The chemical problem at this site was how to cover a largely helical surface on which aromatic and aliphatic side chains sit among polar and charged ones. A binder had to bury the greasy parts without crowding them or stranding a charge. The target was a DUF4919 domain-containing protein from Algoriphagus, and the binder was a nanobody. Everything said here about structures and binding comes from computational prediction, not from measurement.

Target sequence: MKLKNLLFLLWFISIGLSSPLLAQNFSYEQEFEEYLSRSEDPQSEFFYENLLLRFNQGDTTLNSRDILHLLIGFTQKEEFKPYEYFRKERDIYSLVEDNQYEKALNAADSLLAKVPVSQQTILSKAAALYYLEMKDESGLEIWKFNKIMEAMAWSGDGTSPETAFFALGPADGQNFIQLFLGQSIGTMGSGSDKYGNFVDILEMVFIDETGQQKAAPVYFQIEHASKTLEEMLKGIDN

Starting nanobody: QVQLQESGGGLVQAGGSLRLSCAASGSSISNDLVGWYRQAPGKQREFVAISLPGFMLYAGSVKGRFTISRDNAKNTVYLQMNSLEPEDTAVYYCNVDIDRKDYWGQGTQVTVSA

The predicted pose of the binder on its target:
Amino acid sequence: MKLKNLLFLLWFISIGLSSPLLAQNFSYEQEFEEYLSRSEDPQSEFFYENLLLRFNQGDTTLNSRDILHLLIGFTQKEEFKPYEYFRKERDIYSLVEDNQYEKALNAADSLLAKVPVSQQTILSKAAALYYLEMKDESGLEIWKFNKIMEAMAWSGDGTSPETAFFALGPADGQNFIQLFLGQSIGTMGSGSDKYGNFVDILEMVFIDETGQQKAAPVYFQIEHASKTLEEMLKGIDN
Amino acid sequence: QVQLQESGGGLVQAGGSLRLSCAASGSSISNDLVGWYRQAPGKQREFVAISLPGFMLYAGSVKGRFTISRDNAKNTVYLQMNSLEPEDTAVYYCNVDIDRKDYWGQGTQVTVSA
């Protein structure tokens, strides 16, 4: 719902006041493995391949819990390498900026075959499709981007390490602030929740109701991504 | 029900500037495909500029002269048109794609005199 984006901005702007504890929709420590298990079970309603098919088809009955299962299921695919796609994603973005829309579309389709939930690649594809006058197909890609953003927003409140938003990798948390919330990022850091899970800490910079520039930390859960970084670095050392 | 209201058209001499506005009601447009199109008499409606997350695209004929922008707090999209030419004369339409459904404004006339 588009009103949700405005409500999220108003909520973040008011972070300086204490809020009552909110019931979590998703707890990473308690539920990540359960979500993953369901996504790998062919008899589950959350089986990864079925969710992916419905996602690619624009099935409007998918909700944030379904999309979060899709995202978590992807973390166990061989193609989940959030520190390795970065250059390809940037190359595709640059093709769009250079008005090479057919090349951008072809490259985006190739990458999305392996990384179907790449946020930047989805958006680059949407831009290329729109310019090529394929507006319905472009609209589907924007719908996919928004569903991923809504699932991230559903997964937590982002105000503490323990209630961090789920993110596939560091770039996805940055996209959430910049592209979904429409705000700037100040400093970037990292930390851990009380269970030792790795979290990104991004300073969101915004204008408050009095017109003053403020900043607040936003927390993103990326433990699953941090584990892949060690594997990438081992490959370099070999 | 989503409604779009364009404003800011009018008559201007070549080389001048205009700023078009598109105010949306009935839904937030902050993360949707939003664009400007134009249609000159006897011609097909053509793409002018579009805004989507992470990208702003322009037709080749307006690149460098026109700028699309958003004010999400006002639920409004703008088109700043500089260095206007007689060939820019058209009815300008705002378009928003929300959940894969197109919405259009009524259009605003821009006339550029030599």

Residues are numbered sequentially along each chain, not by an antibody scheme. At the outset, the nanobody's CDR2 lay against a hydrophobic stretch including target Leu123, Ala127 and Ile142. Its Leu33, Tyr37, Phe47 and Ile50 gathered around target Tyr130, while CDR3 reached target Leu140 and Trp143.

The first step changed aspartate 99 to proline in CDR3, and the variant was predicted to bind more weakly. Asp99 had only grazed target Trp143, and the proline version could not be placed reliably. Proline restricts the backbone and removes an amide hydrogen, which may have disturbed the loop. The starting sequence remained the working design.

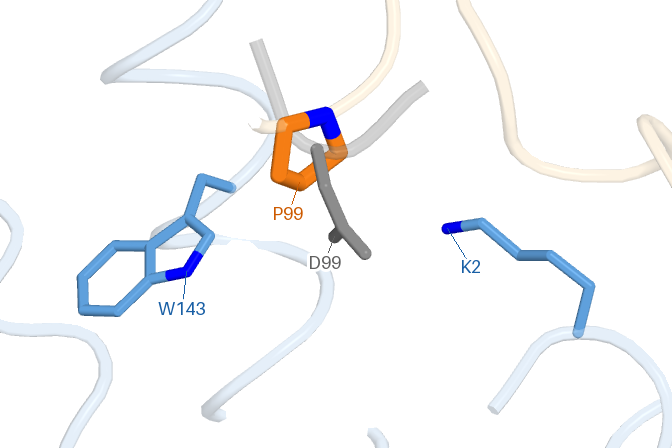
Aspartate 99 to proline, overlaid on the earlier pose near target Lys2 and Trp143, with the old side chain gray, the new one orange and target residues blue. In every panel, a dashed line is a polar contact in that particular model; some don't hold up in repeat predictions, and the text doesn't count them.

Changing aspartate 99 to tyrosine gave tighter predicted binding. Where the aspartate had hardly made contact, the ring lay against target Thr60, Gly139, Leu140 and Trp143. Binder Arg100 gave up its packing on Leu140 and Trp143, and binder Asp97 gained a salt bridge to target Lys135. An aromatic ring probably covered this mostly nonpolar patch better than a charged side chain could. This became the working design.

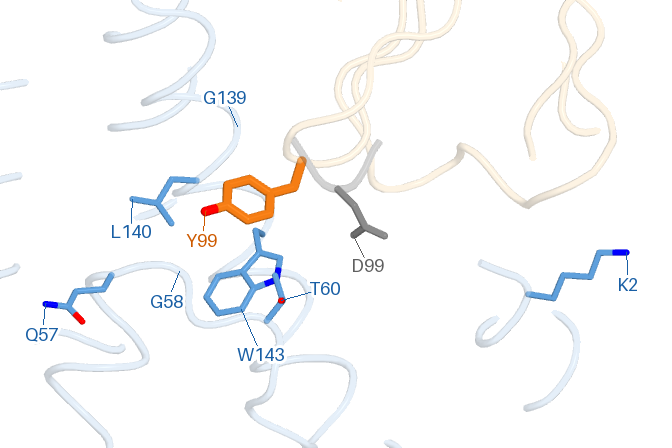
Aspartate 99 to tyrosine, with target Thr60, Gly139, Leu140 and Trp143.

The next step combined serine 30 to leucine with tyrosine 99 to threonine, and predicted binding was far weaker. Ser30, in CDR1, had made no lasting contact, whereas Tyr99 had covered the patch around target Trp143. No dependable pose emerged. Threonine's short reach was a plausible cause, but the leucine could also have contributed. Both changes were dropped.

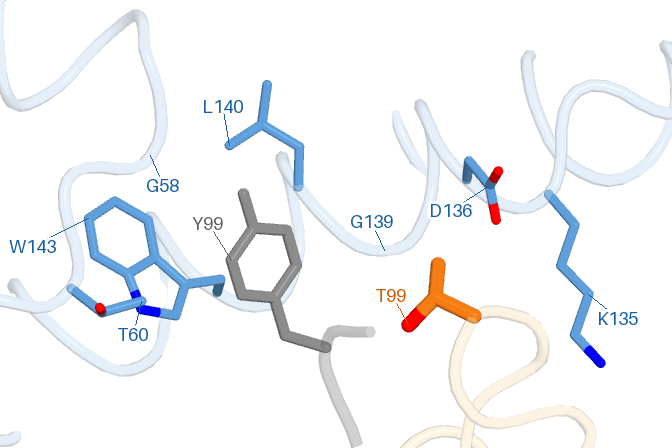
Tyrosine 99 to threonine, overlaid on the earlier pose beside target Thr60, Leu140 and Trp143.

With isoleucine 50 changed to phenylalanine, the nanobody was predicted to bind much more weakly. Ile50, in CDR2, had rested on target Tyr130, and the variant had no convincing placement. Since other binder side chains already surrounded that tyrosine, there may have been no room for a rigid ring. Ile50 stayed.

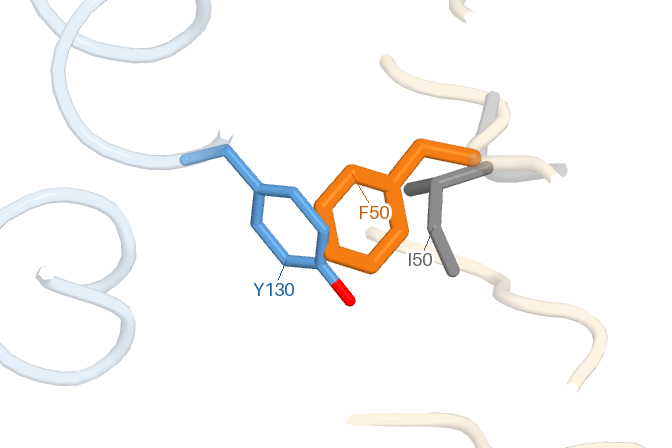
Isoleucine 50 to phenylalanine, overlaid on the earlier pose next to target Tyr130.

Aspartate 97 to glutamate weakened predicted binding. The longer side chain still touched target Lys135, but it lost the salt bridge and brought its negative charge close to target Asp136. Binder Tyr99 also left target Gly139 and hydrogen-bonded to the backbone of target Gly58. One extra methylene seemed to have traded attraction for repulsion, and Asp97 was retained.

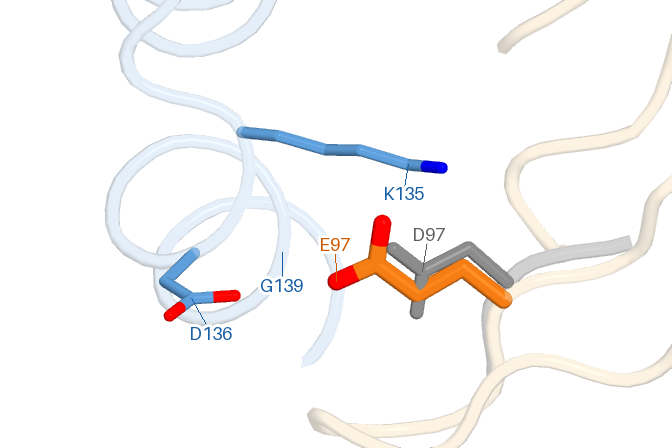
Aspartate 97 to glutamate, with target Lys135, Asp136 and Gly139.

Serine 27 to arginine and phenylalanine 55 to valine came together, and the pair was predicted to bind far more weakly. Ser27 had had no regular partner, but Phe55 had spread across target Tyr93, Val96, Leu123, Ser124 and Ala127. The variant's pose was uncertain. Valine would be expected to leave much of that surface uncovered, although the arginine's effect could not be separated out. Neither was kept.

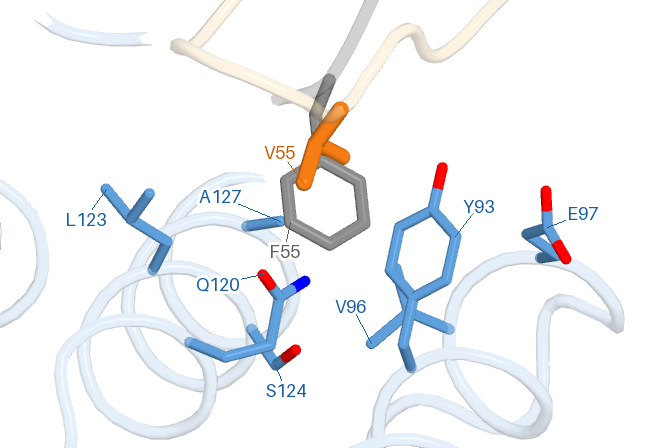
Phenylalanine 55 to valine, with target Tyr93, Val96, Leu123, Ser124 and Ala127.

When tyrosine 99 was changed to asparagine, the prediction was for weaker binding. Asn99 merely brushed target Trp143, binder Arg100 returned to target Leu140 and Trp143, and binder Asp97 lost its salt bridge. This resembled the starting arrangement, suggesting that the tyrosine had done more than remove a negative charge: its ring probably mattered too. The working design kept Tyr99.

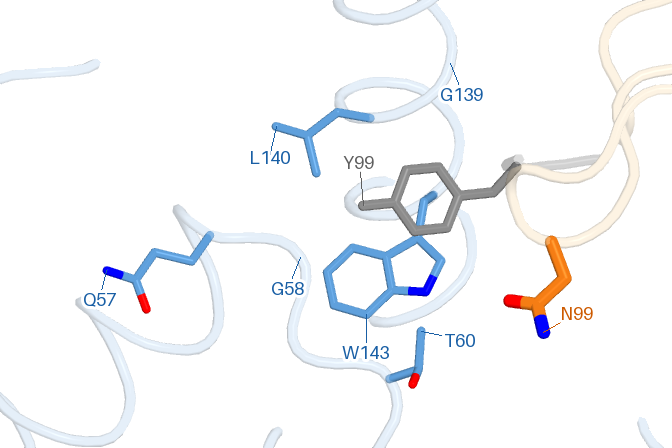
Tyrosine 99 to asparagine, with target Thr60, Gly139, Leu140 and Trp143.

A step in CDR2 paired leucine 52 to tyrosine with leucine 57 to phenylalanine, and predicted binding fell sharply. Leu52 had fitted against target Ala126, Ala127 and Ile142, and Leu57 against target Ala127, Tyr130 and Tyr131. The variant could not be positioned with confidence. Either ring, or both, may have been too bulky where the loop lay close to the helix, and the leucines stayed.

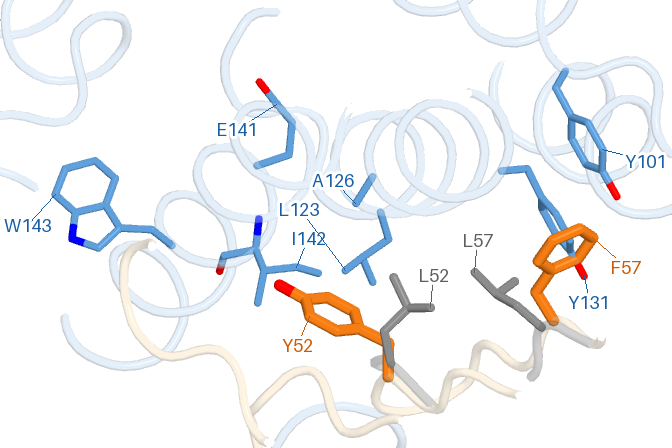
Leucine 52 to tyrosine and leucine 57 to phenylalanine, overlaid on the earlier pose near target Ala126, Tyr131 and Ile142.

Tyrosine 58 to phenylalanine, together with arginine 100 to lysine, gave much weaker predicted binding. Tyr58 had hydrogen-bonded to target Tyr131 through its backbone, which phenylalanine shares, and Arg100 had only skimmed target Gln57 and Gly58. The variant had no reliable pose, and the old contacts did not explain so large a loss. The pair was discarded.

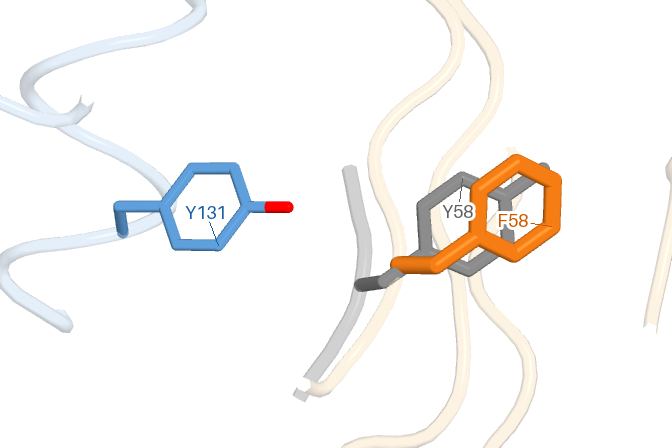
Tyrosine 58 to phenylalanine, with target Tyr131.

After phenylalanine 55 was changed to tryptophan, the nanobody was predicted to bind more tightly. The pose shifted, so the new ring kept target Leu123 and Ala127 but met Ala126 and Ile142 in place of Tyr93, Val96 and Ser124. Binder Leu52 moved from target Ala126 to Phe145, and binder Pro53 from target Leu123 to Phe180. Binder Gly54 gained a backbone hydrogen bond with target Leu179, while binder Asn31 lost one to target Asn146. The larger ring may have buried more hydrophobic surface, though the rearrangement blurred the cause. Trp55 joined the working design.

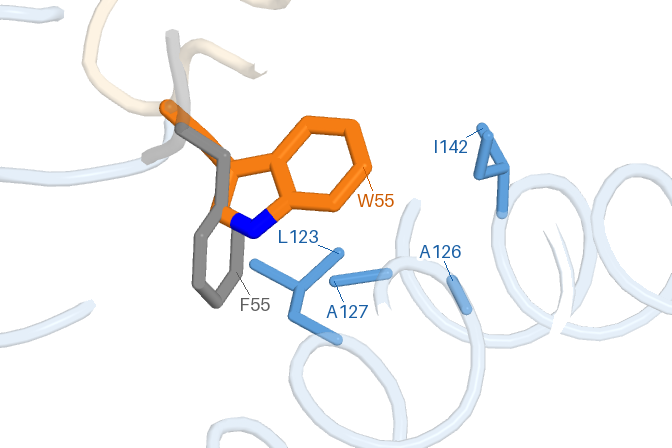
Phenylalanine 55 to tryptophan, with the old binder overlaid on the new pose beside target Leu123, Ala126, Ala127 and Ile142.

In CDR1, serine 30 to methionine and leucine 33 to isoleucine together tightened predicted binding. Met30 reached target Leu3, where serine had lacked a partner, and Ile33 touched target Tyr130 as well as the Ile142 that leucine had contacted. The pose moved again. Binder Asn31 recovered its bond to target Asn146, and binder Pro53 returned to target Leu123 and Phe145, while the contacts that Leu52, Pro53 and Gly54 had gained with Trp55 disappeared. Extra nonpolar contact was a reasonable explanation, but neither change could be credited alone. Both were carried forward.

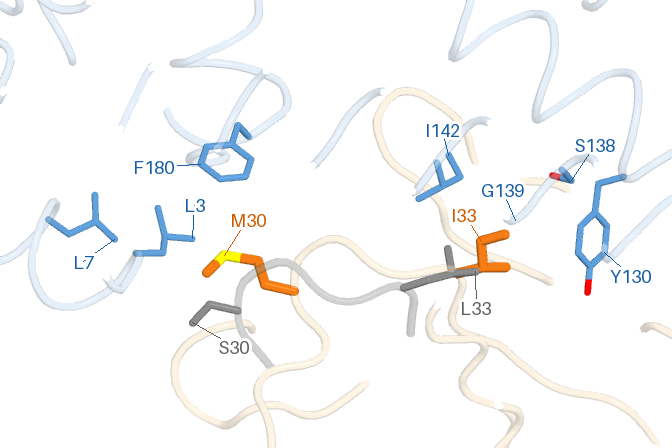
Serine 30 to methionine and leucine 33 to isoleucine, with target Leu3, Tyr130 and Ile142.

Changing asparagine 31 to glycine and aspartate 32 to glutamate led to tighter predicted binding. The hydrogen bond to target Asn146 survived, since it used the backbone of binder residue 31. Asparagine's packing on target Phe180 vanished, and binder Met30 took up that contact. Glu32 only grazed target Ile142 and Asn146, much as aspartate had grazed Asn146. Glycine may have let methionine reach an aromatic partner that suited it, although the changes were not tested separately. The working design adopted both.

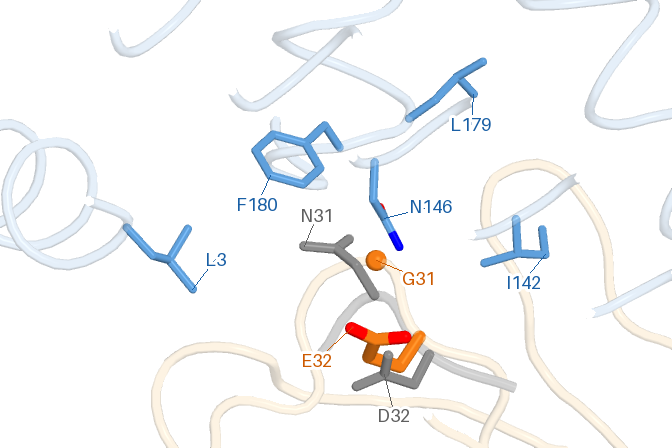
Asparagine 31 to glycine and aspartate 32 to glutamate, with target Ile142, Asn146 and Phe180.

Proline 53 to arginine was then combined with tyrosine 99 to phenylalanine, and the variant was predicted to bind far more weakly. Pro53 had sat against target Leu123 and Phe145, and Tyr99 on its usual patch. No trustworthy pose was found. A long, charged side chain at a compact hydrophobic contact was the likelier problem, but a role for the missing tyrosine hydroxyl could not be excluded. Neither change was taken up.

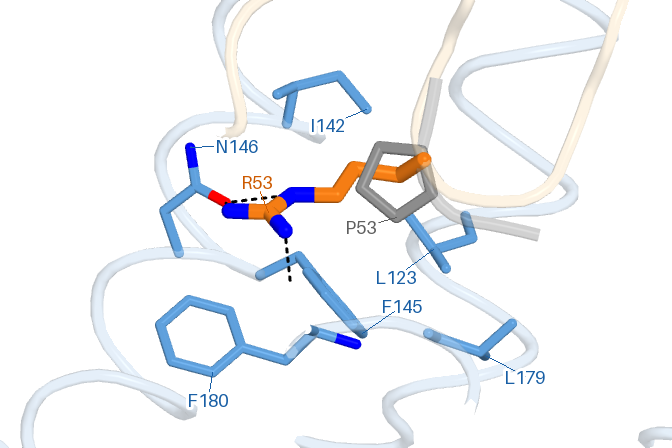
Proline 53 to arginine, with target Leu123, Ile142, Phe145 and Phe180.

For arginine 100 to tryptophan, predicted binding was much weaker. Arginine had scarcely touched target Gly58, whereas tryptophan lay against target Gly58, Asp136, Gly139, Leu140 and Trp143 and hydrogen-bonded to the Asp136 backbone. Binder Leu52 also regained target Ala126. However, binder Tyr99 lost Gly139 and Leu140, so the two rings appeared to compete for one patch. That competition, or the loss of a positive charge, may have outweighed the new contacts. Arg100 stayed.

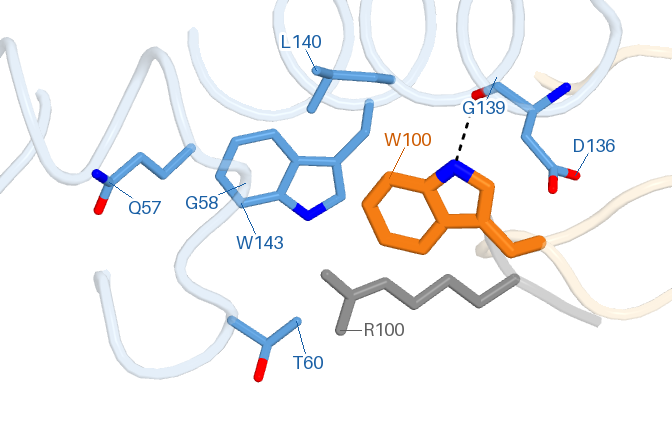
Arginine 100 to tryptophan, with target Gly58, Asp136, Gly139, Leu140 and Trp143.

The best design overall carried Met30, Gly31, Glu32, Ile33, Trp55 and Tyr99. It had a confidently modelled interface and was predicted to bind far more tightly than the starting nanobody.

Final nanobody: QVQLQESGGGLVQAGGSLRLSCAASGSSIMGEIVGWYRQAPGKQREFVAISLPGWMLYAGSVKGRFTISRDNAKNTVYLQMNSLEPEDTAVYYCNVDIYRKDYWGQGTQVTVSA

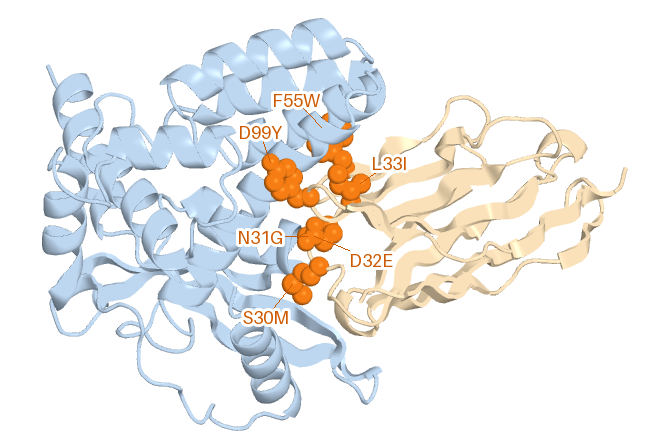
The whole final complex, with the target pale blue, the binder pale orange and side chains that differ from the start as orange spheres.

For this target, the predictions favored large aromatics at two binder positions. Tyr99 covered target Thr60, Gly139, Leu140 and Trp143. Trp55, in the final model, lay across target Tyr93, Val96, Glu97, Leu123, Ser124 and Ala127 and hydrogen-bonded to the Leu123 backbone. Between them, the favored designs had moderately sized nonpolar residues at binder positions 33, 50, 52, 53 and 57, with framework Tyr37 and Phe47 helping to enclose target Tyr130. In CDR1, they paired Met30, on target Phe180, with Gly31, whose backbone bonded to target Asn146. Near target Lys135 they preferred aspartate to glutamate at binder position 97, although binder Asp102 supplied the final salt bridge.

The predictions argued against a ring at binder position 50, a second large aromatic at 100, and proline or small polar residues at 99. With less certainty, because the changes came in pairs, they also disfavored shrinking binder residue 55, putting rings at 52 and 57, or placing a charge at 53.